# Redesigning a minibinder against a DUF1579 domain-containing protein

The target is a DUF1579 domain-containing protein from a Planctomycetota bacterium.

Target sequence: MTDQTAPPMPKPTAEHRLLKDHAGTWKVACKFYMEPGQPPMETNATEKIEMIGEFWTVSRYETSMMGAPFIGAATLGFEPHSGKFVSTWIDSMMPVLCQLSGKQKGDTLTLEGEFFSCMTNSVLKHRTTEKHISKNERIFEMFCVMPDGKELKMMTNHYKRA

Starting binder, the first reference: SFDFDLDELDLDDPEEIEELIEEIEEVVKSLPPDFEELLGIIKRLNKKGNKPRLRYSLFVFGKFANQ

Predicted complex (target, then binder):
């Protein structure tokens, strides 16, 4: 007797359910570390995050930088077959698709990816961390890994739910 | 308007960098104050010889100055 039942549709995992905490509107305090040993340049942004189904977030990030508009868009998801979170980023400043992947450990999601940097006119490794403080607060940081292996902090974004 | 190609900039040529900084100094007069802060950073990075961050700072300047 042959069973022709189709395979079950994927169901969200615990990791997918954690993505729901991102959904909503966020006020973001942004710090950009342009010069070593000096205070960062600062701006404020709004980020709006929506679920696409049960597996993905999509976000739109908007700010004014140097008096001009800056717009970014991101995705975040979890792939059960690899056990990794995956993310993309695009923006109005650079024609570069940033792709990152990594893992959650405790309250911190750490992602890594290799993509073009105008600092060296070459592909560099980048590392990001996102620390969950509460459902209403998280801290994002990005680091760039230079060819000599030194890691430089590029930015810190402090999110508070609007 | 500020029209510069970072790919053609020779960061080891101090005359070329100084000419670019002089151009930036003039353009900044008609831009928001944030550009004065960035110009200060550019000058200090150039003086210190921090070429990767100088290149990044010049890119940011050019990208937003033409908005």
């Amino acid at each position: 007797m042959t069973d022709q039942t189709a395979p079950p549709m994927p169901k969200p995992t615990a990791e997918h359910r954690l993505l729901k905490d991102h959904a909503g509107t966020w006020k973001v305090a942004c710090k950009f570390y342009m010069e070593p040993g000096q205070p960062p340049m600062e701006t404020n942004a709004t980020e709006k995050i929506e679920m696409i189904g049960e597996f993905w977030t999509v976000s739109r990030y908007e700010t004014s930088m140097m008096g001009a508009p800056f717009i970014g868009a991101a995705t975040l998801g979890f792939e059960p077959h690899s056990g990794k979170f995956v993310s993309t980023w695009i923006d109005s400043m650079m024609p570069v698709l940033c792709q990152l992947s990594g893992k959650q450990k405790g309250d911190t999601l750490t992602l890594e990816g290799e993509f073009f940097s105008c600092m060296t006119n070459s592909v560099l490794k980048h590392r990001t961390t996102e620390k969950h403080i509460s459902k209403n607060e998280r801290i994002f940081e990005m680091f760039c890994v230079m060819p000599d292996g030194k890691e430089l902090k590029m930015m810190t974004n402090h999110y508070k739910r609007a | 308007s500020f029209d510069f190609d970072l790919d053609e900039l020779d960061l080891d040529d101090p005359e070329e960098i100084e000419e670019l900084i002089e151009e930036i100094e003039e353009v900044v007069k008609s831009l928001p104050p944030d550009f004065e802060e960035l110009l200060g950073i550019i000058k200090r990075l150039n003086k210190k010889g921090n070429k990767p961050r100088l290149r990044y700072s010049l890119f940011v300047f050019g990208k937003f100055a033409n908005q």

No experiment informs what follows: the structures and the binding effects are all computed, and whether any design really binds is unknown.

## F35Y and L45I

Both edits fall on the binder's helix 2. In the reference, F35 rests on the target's M66, and L45 lies against the target's E35. Together, F35Y and L45I seem to diminish predicted affinity, plainly though not drastically, so the reference stands. In the model, Y35 keeps M66 and adds a side-chain H-bond to its backbone, while I45 still touches E35. These contacts don't explain the loss.

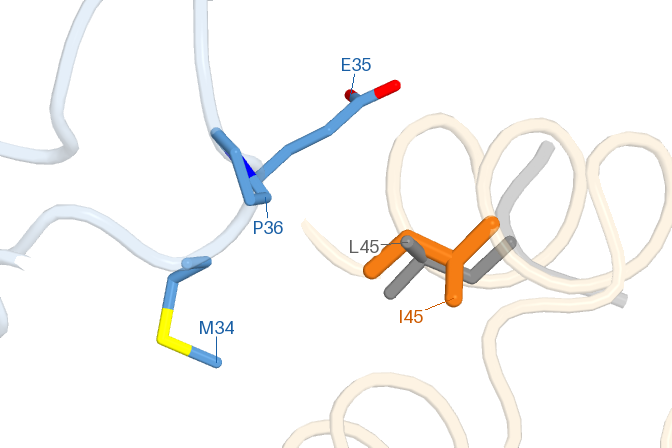
L45I in close-up, old side chain gray and new one orange, with target residues M34, E35 and P36 in blue. These views use one predicted model apiece and draw its polar contacts as dashes; only those that persist from model to model count as bonds in the text.

## R44T and F59L

R44, on helix 2, forms a salt bridge with the target's E35. F59, on helix 3, packs against the target's M93, M94 and C118. A note on R44T with F59L: the pair is predicted to weaken affinity for the target by a wide margin, and the reference is kept. The variant has no reliable modelled placement, so there are no new contacts to read. A likely factor is charge, since threonine cannot pair with an acidic residue as arginine does, but F59L may matter as much.

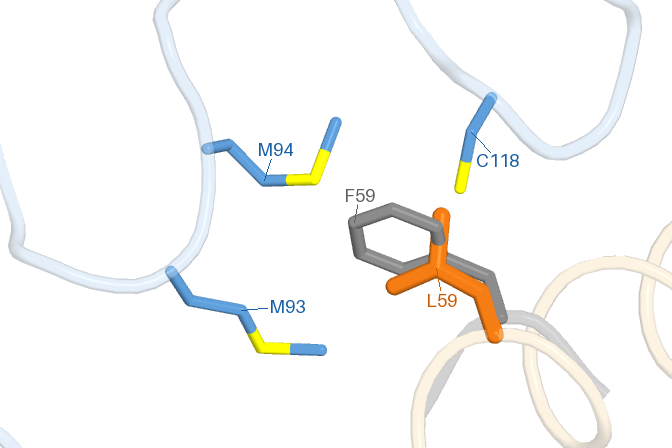
F59L in close-up, with target residues M93, M94 and C118.

## F35M and S57R

F35 again covers the target's M66. S57, on helix 3, only grazes the target's M34. If F35M and S57R are introduced, the predicted verdict for binding is severe impairment, and neither edit is carried forward. The model gives no dependable pose. Arginine is far bulkier than serine, so crowding at position 57 is a reasonable suspicion, though F35M is not cleared.

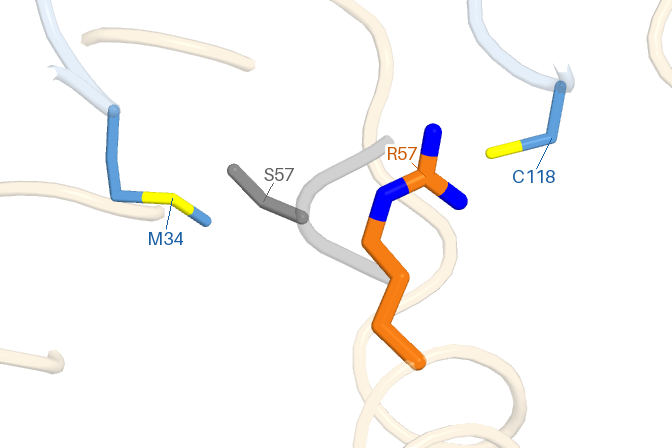
S57R in close-up, the variant laid onto the earlier design's pose, with target residues M34 and C118.

## D7T, L45V, P52W and K63Y

D7, in a loop, has slight contact with the target's N121, and L45 lies on E35. On helix 3, P52 meets the target's M119 and M146, while K63 packs on M93 and H-bonds to its backbone. This set of four seems to leave predicted affinity about where it was, so the reference is unchanged. V45 keeps E35, W52 spreads over M119, T120, M146, P147 and D148, and Y63 touches S92 and M93, with an H-bond to the backbone of S92. T7 has no lasting contact. The wider tryptophan surface brings no predicted net gain, perhaps because another edit offsets it.

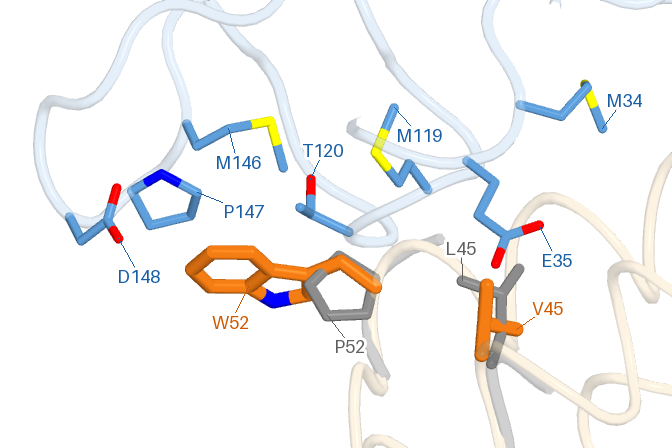
P52W and L45V in close-up, with target residues M34, E35, M119, T120, M146, P147 and D148.

## L38K and I41N

These helix 2 residues sit among target methionines: L38 against M41 and M66, I41 against M34 and M41. A note on L38K with I41N: predicted affinity for the target falls sharply, and the reference stays. No trustworthy pose emerges. The probable reason is polarity, as a charged and a polar side chain replace two greasy ones in a greasy setting.

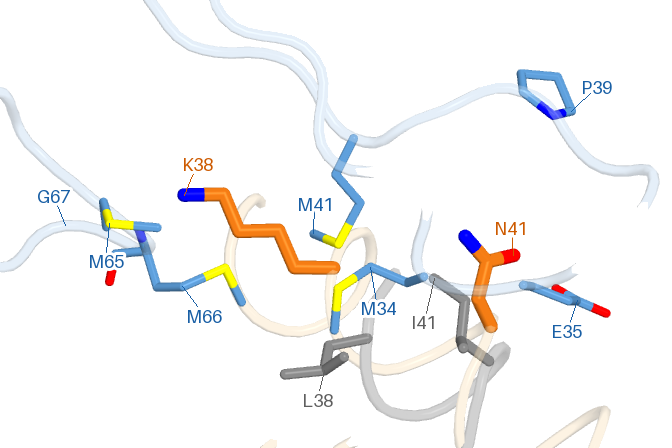
L38K and I41N in close-up, the variant laid onto the earlier design's pose, with target residues M34, E35, P39, M41, M65, M66 and G67.

## F35I and R55F

F35 covers M66. R55, on helix 3, packs on the target's N121 and H-bonds to the backbone of C118. If F35I and R55F are introduced, the predicted verdict for binding is heavy impairment, and the reference holds. The modelled complex is too uncertain to show replacement contacts. Phenylalanine cannot make the H-bond that arginine made, which may contribute, but the two edits can't be separated.

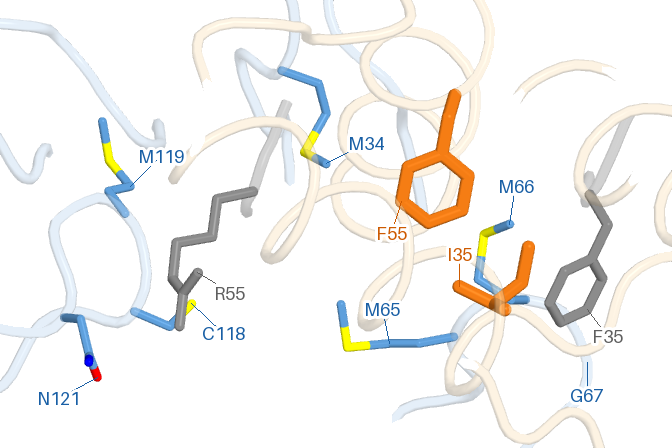
R55F and F35I in close-up, the variant laid onto the earlier design's pose, with target residues M34, M65, M66, G67, C118, M119 and N121.

## S57Y and Q67I

S57 lightly touches M34, and Q67, in the loop at the binder's C-terminal end, packs on the target's A68. S57Y and Q67I together seem to diminish predicted affinity greatly, so neither is kept. Again the model settles on no convincing arrangement. Tyrosine, like arginine before it, is much larger than serine, which fits the idea of limited room at position 57.

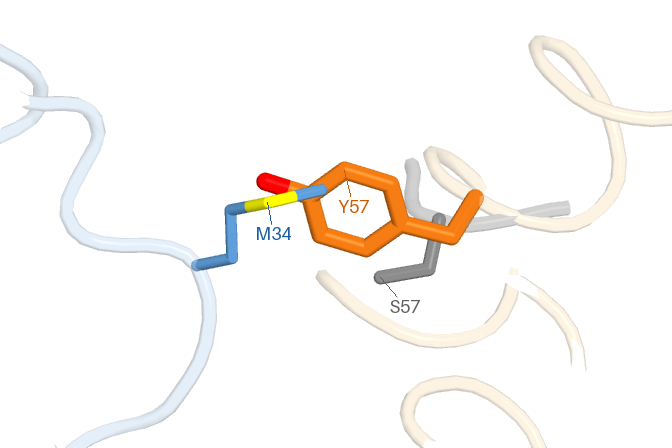
S57Y in close-up, with target residue M34.

## V27A and R53W

V27, on helix 1, has no steady contact with the target. R53, on helix 3, packs on the target's P36 and H-bonds to the backbone of Y33. A note on V27A with R53W: the pair is predicted to improve affinity for the target, and both edits enter the new reference. W53 now lies over Y33, M34, P36, M119, L152 and M154. R55 shifts from N121 to M119 and loses its H-bond to C118. The broad aromatic surface of tryptophan suits this largely hydrophobic patch and probably outweighs the lost H-bonds; A27 still touches nothing on the target.

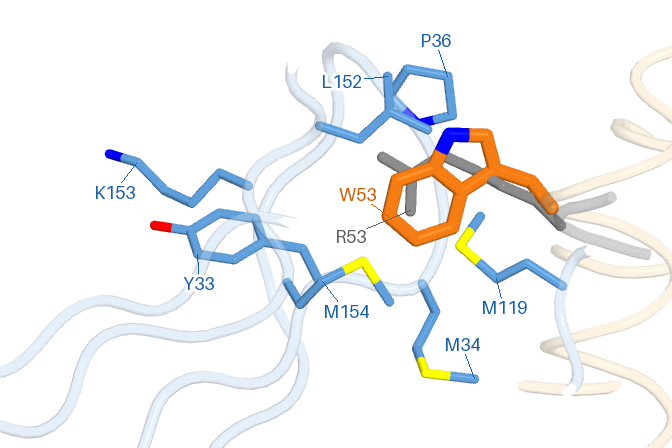
R53W in close-up, with target residues Y33, M34, P36, M119, L152, K153 and M154.

## E37K and L45I

On helix 2 of the new reference, E37 packs on the target's M41 and L45 on E35. If E37K and L45I are introduced, the predicted verdict for binding is marked impairment, and the reference remains. No confident placement is available, and the earlier contacts alone don't explain so large a drop.

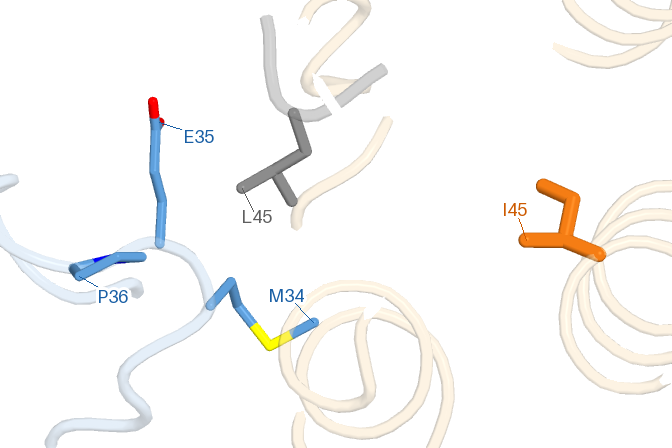
L45I in close-up, the variant laid onto the earlier design's pose, with target residues M34, E35 and P36.

## P32A, F35Y, L38A and L45F

P32, in the loop before helix 2, lightly touches M66, which F35 and L38 also cover; L45 sits on E35. The four edits seem to diminish predicted affinity severely, and none is carried forward. The variant's pose is unreliable. L38A removes much of a hydrophobic side chain near M66, a plausible part of the loss, but four simultaneous edits leave the cause open.

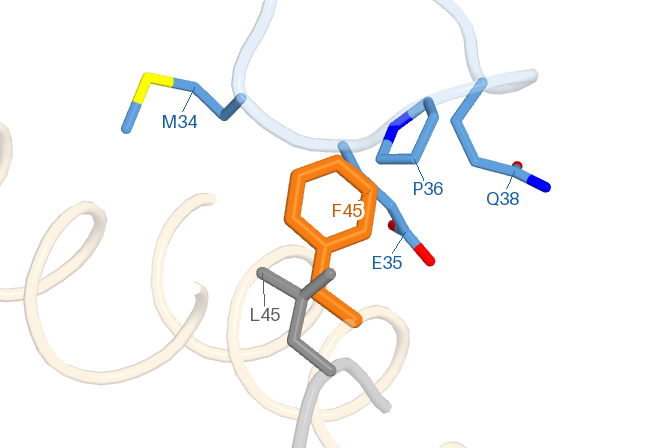
L45F in close-up, the variant laid onto the earlier design's pose, with target residues M34, E35, P36 and Q38.

## F35I, E37V, P52M and R55Y

F35 contacts M66, E37 contacts M41, P52 contacts M119 and M146, and R55 now packs on C118 and M119. A note on this foursome: it is predicted to weaken affinity for the target drastically, so the reference stays. With no settled pose to inspect, the contacts can't say which edit does the harm.

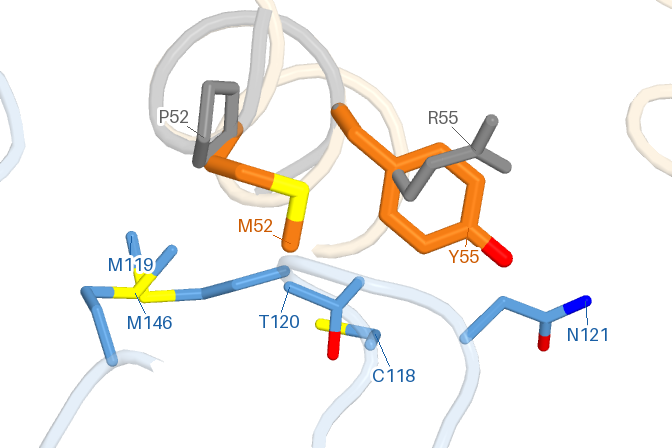
R55Y and P52M in close-up, the variant laid onto the earlier design's pose, with target residues C118, M119, T120, N121 and M146.

## R44N and F59L

R44 holds its salt bridge with the target's E35, and F59 packs on M93, M94 and C118. If R44N and F59L are introduced, the predicted verdict for binding is large impairment, and both are dropped. Here the new contacts are visible: N44 still packs on E35 and H-bonds to it, while L59 keeps M94 and C118 but loses M93. D7 also loses an H-bond to N121. Asparagine carries no charge to answer E35, and leucine has no ring, so either change could contribute.

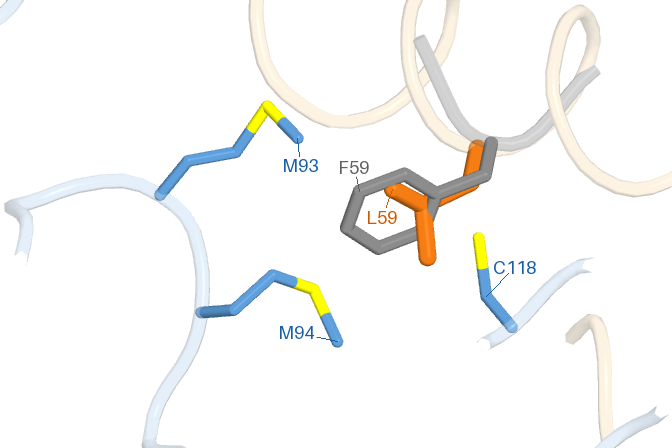
F59L in close-up, with target residues M93, M94 and C118.

## E37M, L45K, R55K and Q67W

E37 packs on M41, L45 on E35, R55 on C118 and M119, and Q67 on A68. The four edits seem to diminish predicted affinity heavily, leaving the reference in place. The model offers no dependable pose. Even L45K, which puts a positive charge near E35, doesn't rescue the set, and the cause stays unassigned.

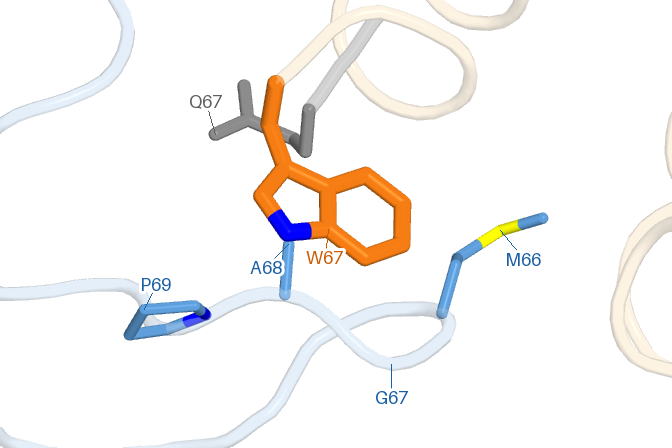
Q67W in close-up, with target residues M66, G67, A68 and P69.

## D7S, R44F, L45A and Q67L

D7 H-bonds to the target's N121, R44 pairs with E35, L45 packs on E35, and Q67 on A68. A note on this set: predicted affinity for the target drops steeply, and nothing is carried forward. F44 packs on E35 and Q38, A45 hardly reaches E35, L67 keeps A68, and S7 makes no steady contact. N50 gains an H-bond to E35. The loss of arginine's charge beside E35 is a likely contributor.

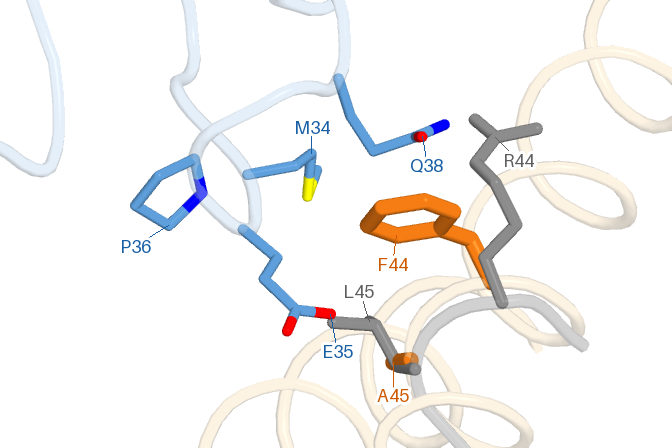
R44F and L45A in close-up, with target residues M34, E35, P36 and Q38.

## S57D and K63Q

In this reference, S57 H-bonds to the backbone of the target's M34, and K63 packs on M93 with an H-bond to its backbone. If S57D and K63Q are introduced, the predicted verdict for binding is strong impairment, and the reference is retained. No reliable pose forms. Aspartate brings both bulk and charge to position 57, which may be poorly tolerated there, though K63Q could share the blame.

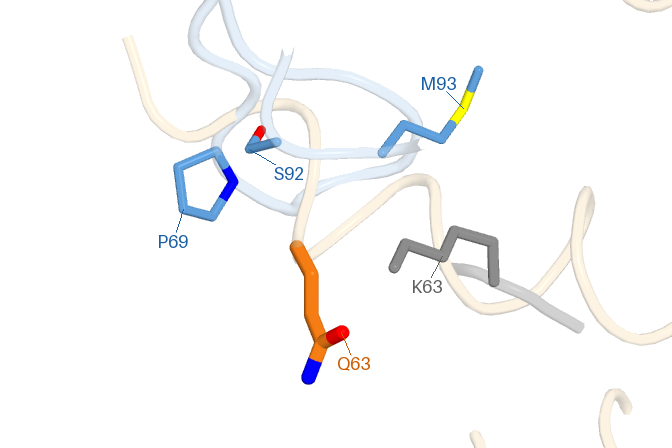
K63Q in close-up, the variant laid onto the earlier design's pose, with target residues P69, S92 and M93.

## P52E and K63Y

P52 packs on M119 and M146; K63 packs on M93 and H-bonds to its backbone. P52E and K63Y together seem to enhance predicted affinity, and both join the reference. E52 keeps both methionines. Y63 packs on S92 and M93 and H-bonds to S92, through both its backbone and its side chain. Tyrosine can combine ring packing with H-bonding, which suits this spot, but the pair's gain can't be divided between the edits.

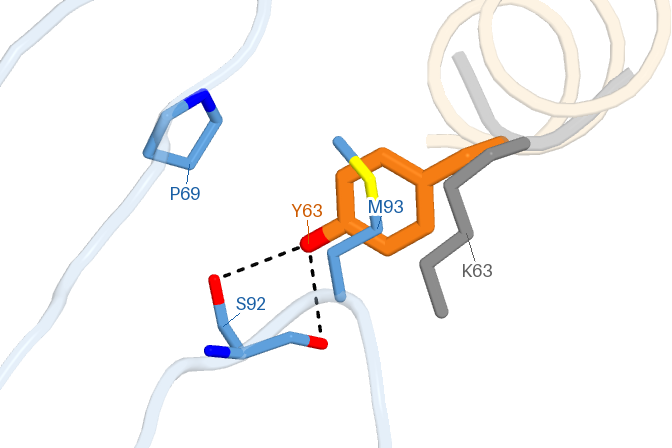
K63Y in close-up, with target residues P69, S92 and M93.

## I24Y, F35L, S57A and F59Y

I24, on helix 1, has no steady target contact. F35 packs on M66, S57 H-bonds to the backbone of M34, and F59 packs on M93, M94 and C118. A note on these four: they are predicted to improve affinity for the target, and all enter the reference. L35 keeps M66, A57 just brushes M34, and Y59 holds all three of its contacts while adding an H-bond to the backbone of M93. P32 now packs on M66 and G67. D7 loses its H-bond to N121. The extra H-bond from Y59 is a plausible source of the gain, though not an isolated one.

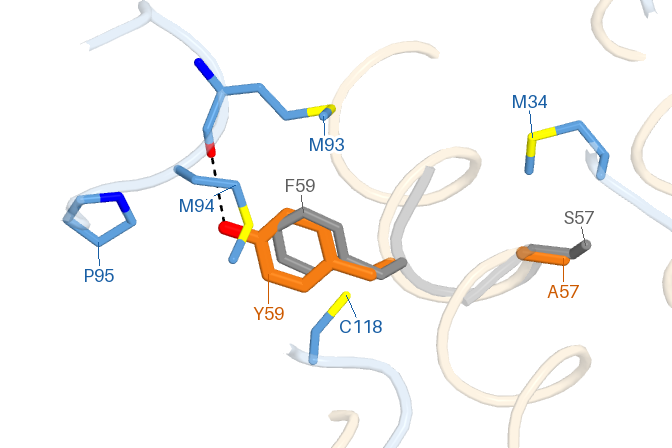
F59Y and S57A in close-up, with target residues M34, M93, M94, P95 and C118.

## The final design

This last reference is the best design overall, and it is predicted to bind far better than the start. It carries I24Y, V27A, F35L, P52E, R53W, S57A, F59Y and K63Y.

Final binder: SFDFDLDELDLDDPEEIEELIEEYEEAVKSLPPDLEELLGIIKRLNKKGNKEWLRYALYVFGYFANQ

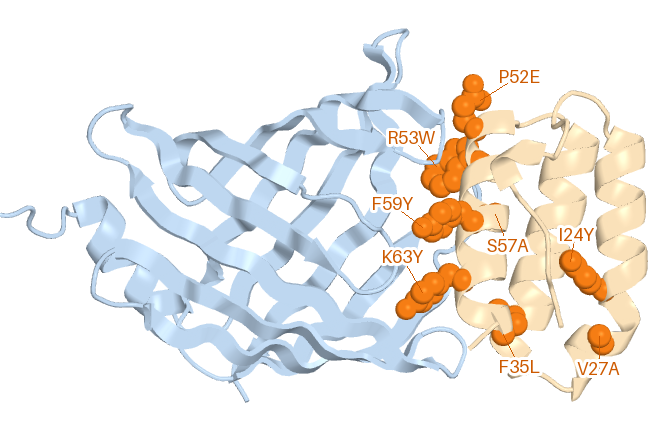
The whole final complex, target pale blue and binder pale orange, with the side chains that differ from the start as orange spheres.

## What this target wants from a binder

The predictions favor two helices gripping a methionine-rich surface with a single acidic residue, E35, at one edge. On helix 2, positions 38 and 41 call for hydrophobic side chains. Position 35 accepts leucine in the best design, while isoleucine, methionine and tyrosine appear only in losing sets. Position 44 favors arginine facing E35, since threonine, asparagine and phenylalanine all coincide with large losses, always alongside other edits. K48 also pairs with E35 and is never varied. At position 45, leucine is the safe choice; valine appears in a variant that holds level.

On helix 3, position 53 favors tryptophan over its hydrophobic patch. Position 59 favors an aromatic residue, with tyrosine in the best design and leucine in two poor ones. Tyrosine also looks suitable at position 63, and position 57 should stay small. Arginine is best left at position 55, where every replacement falls in a losing set.

The edits to avoid are polar or charged residues at 38 and 41, bulk at 57, and loss of the positive charge at 44. Because nearly every edit arrived in company, these are leanings of the predictions, not isolated effects.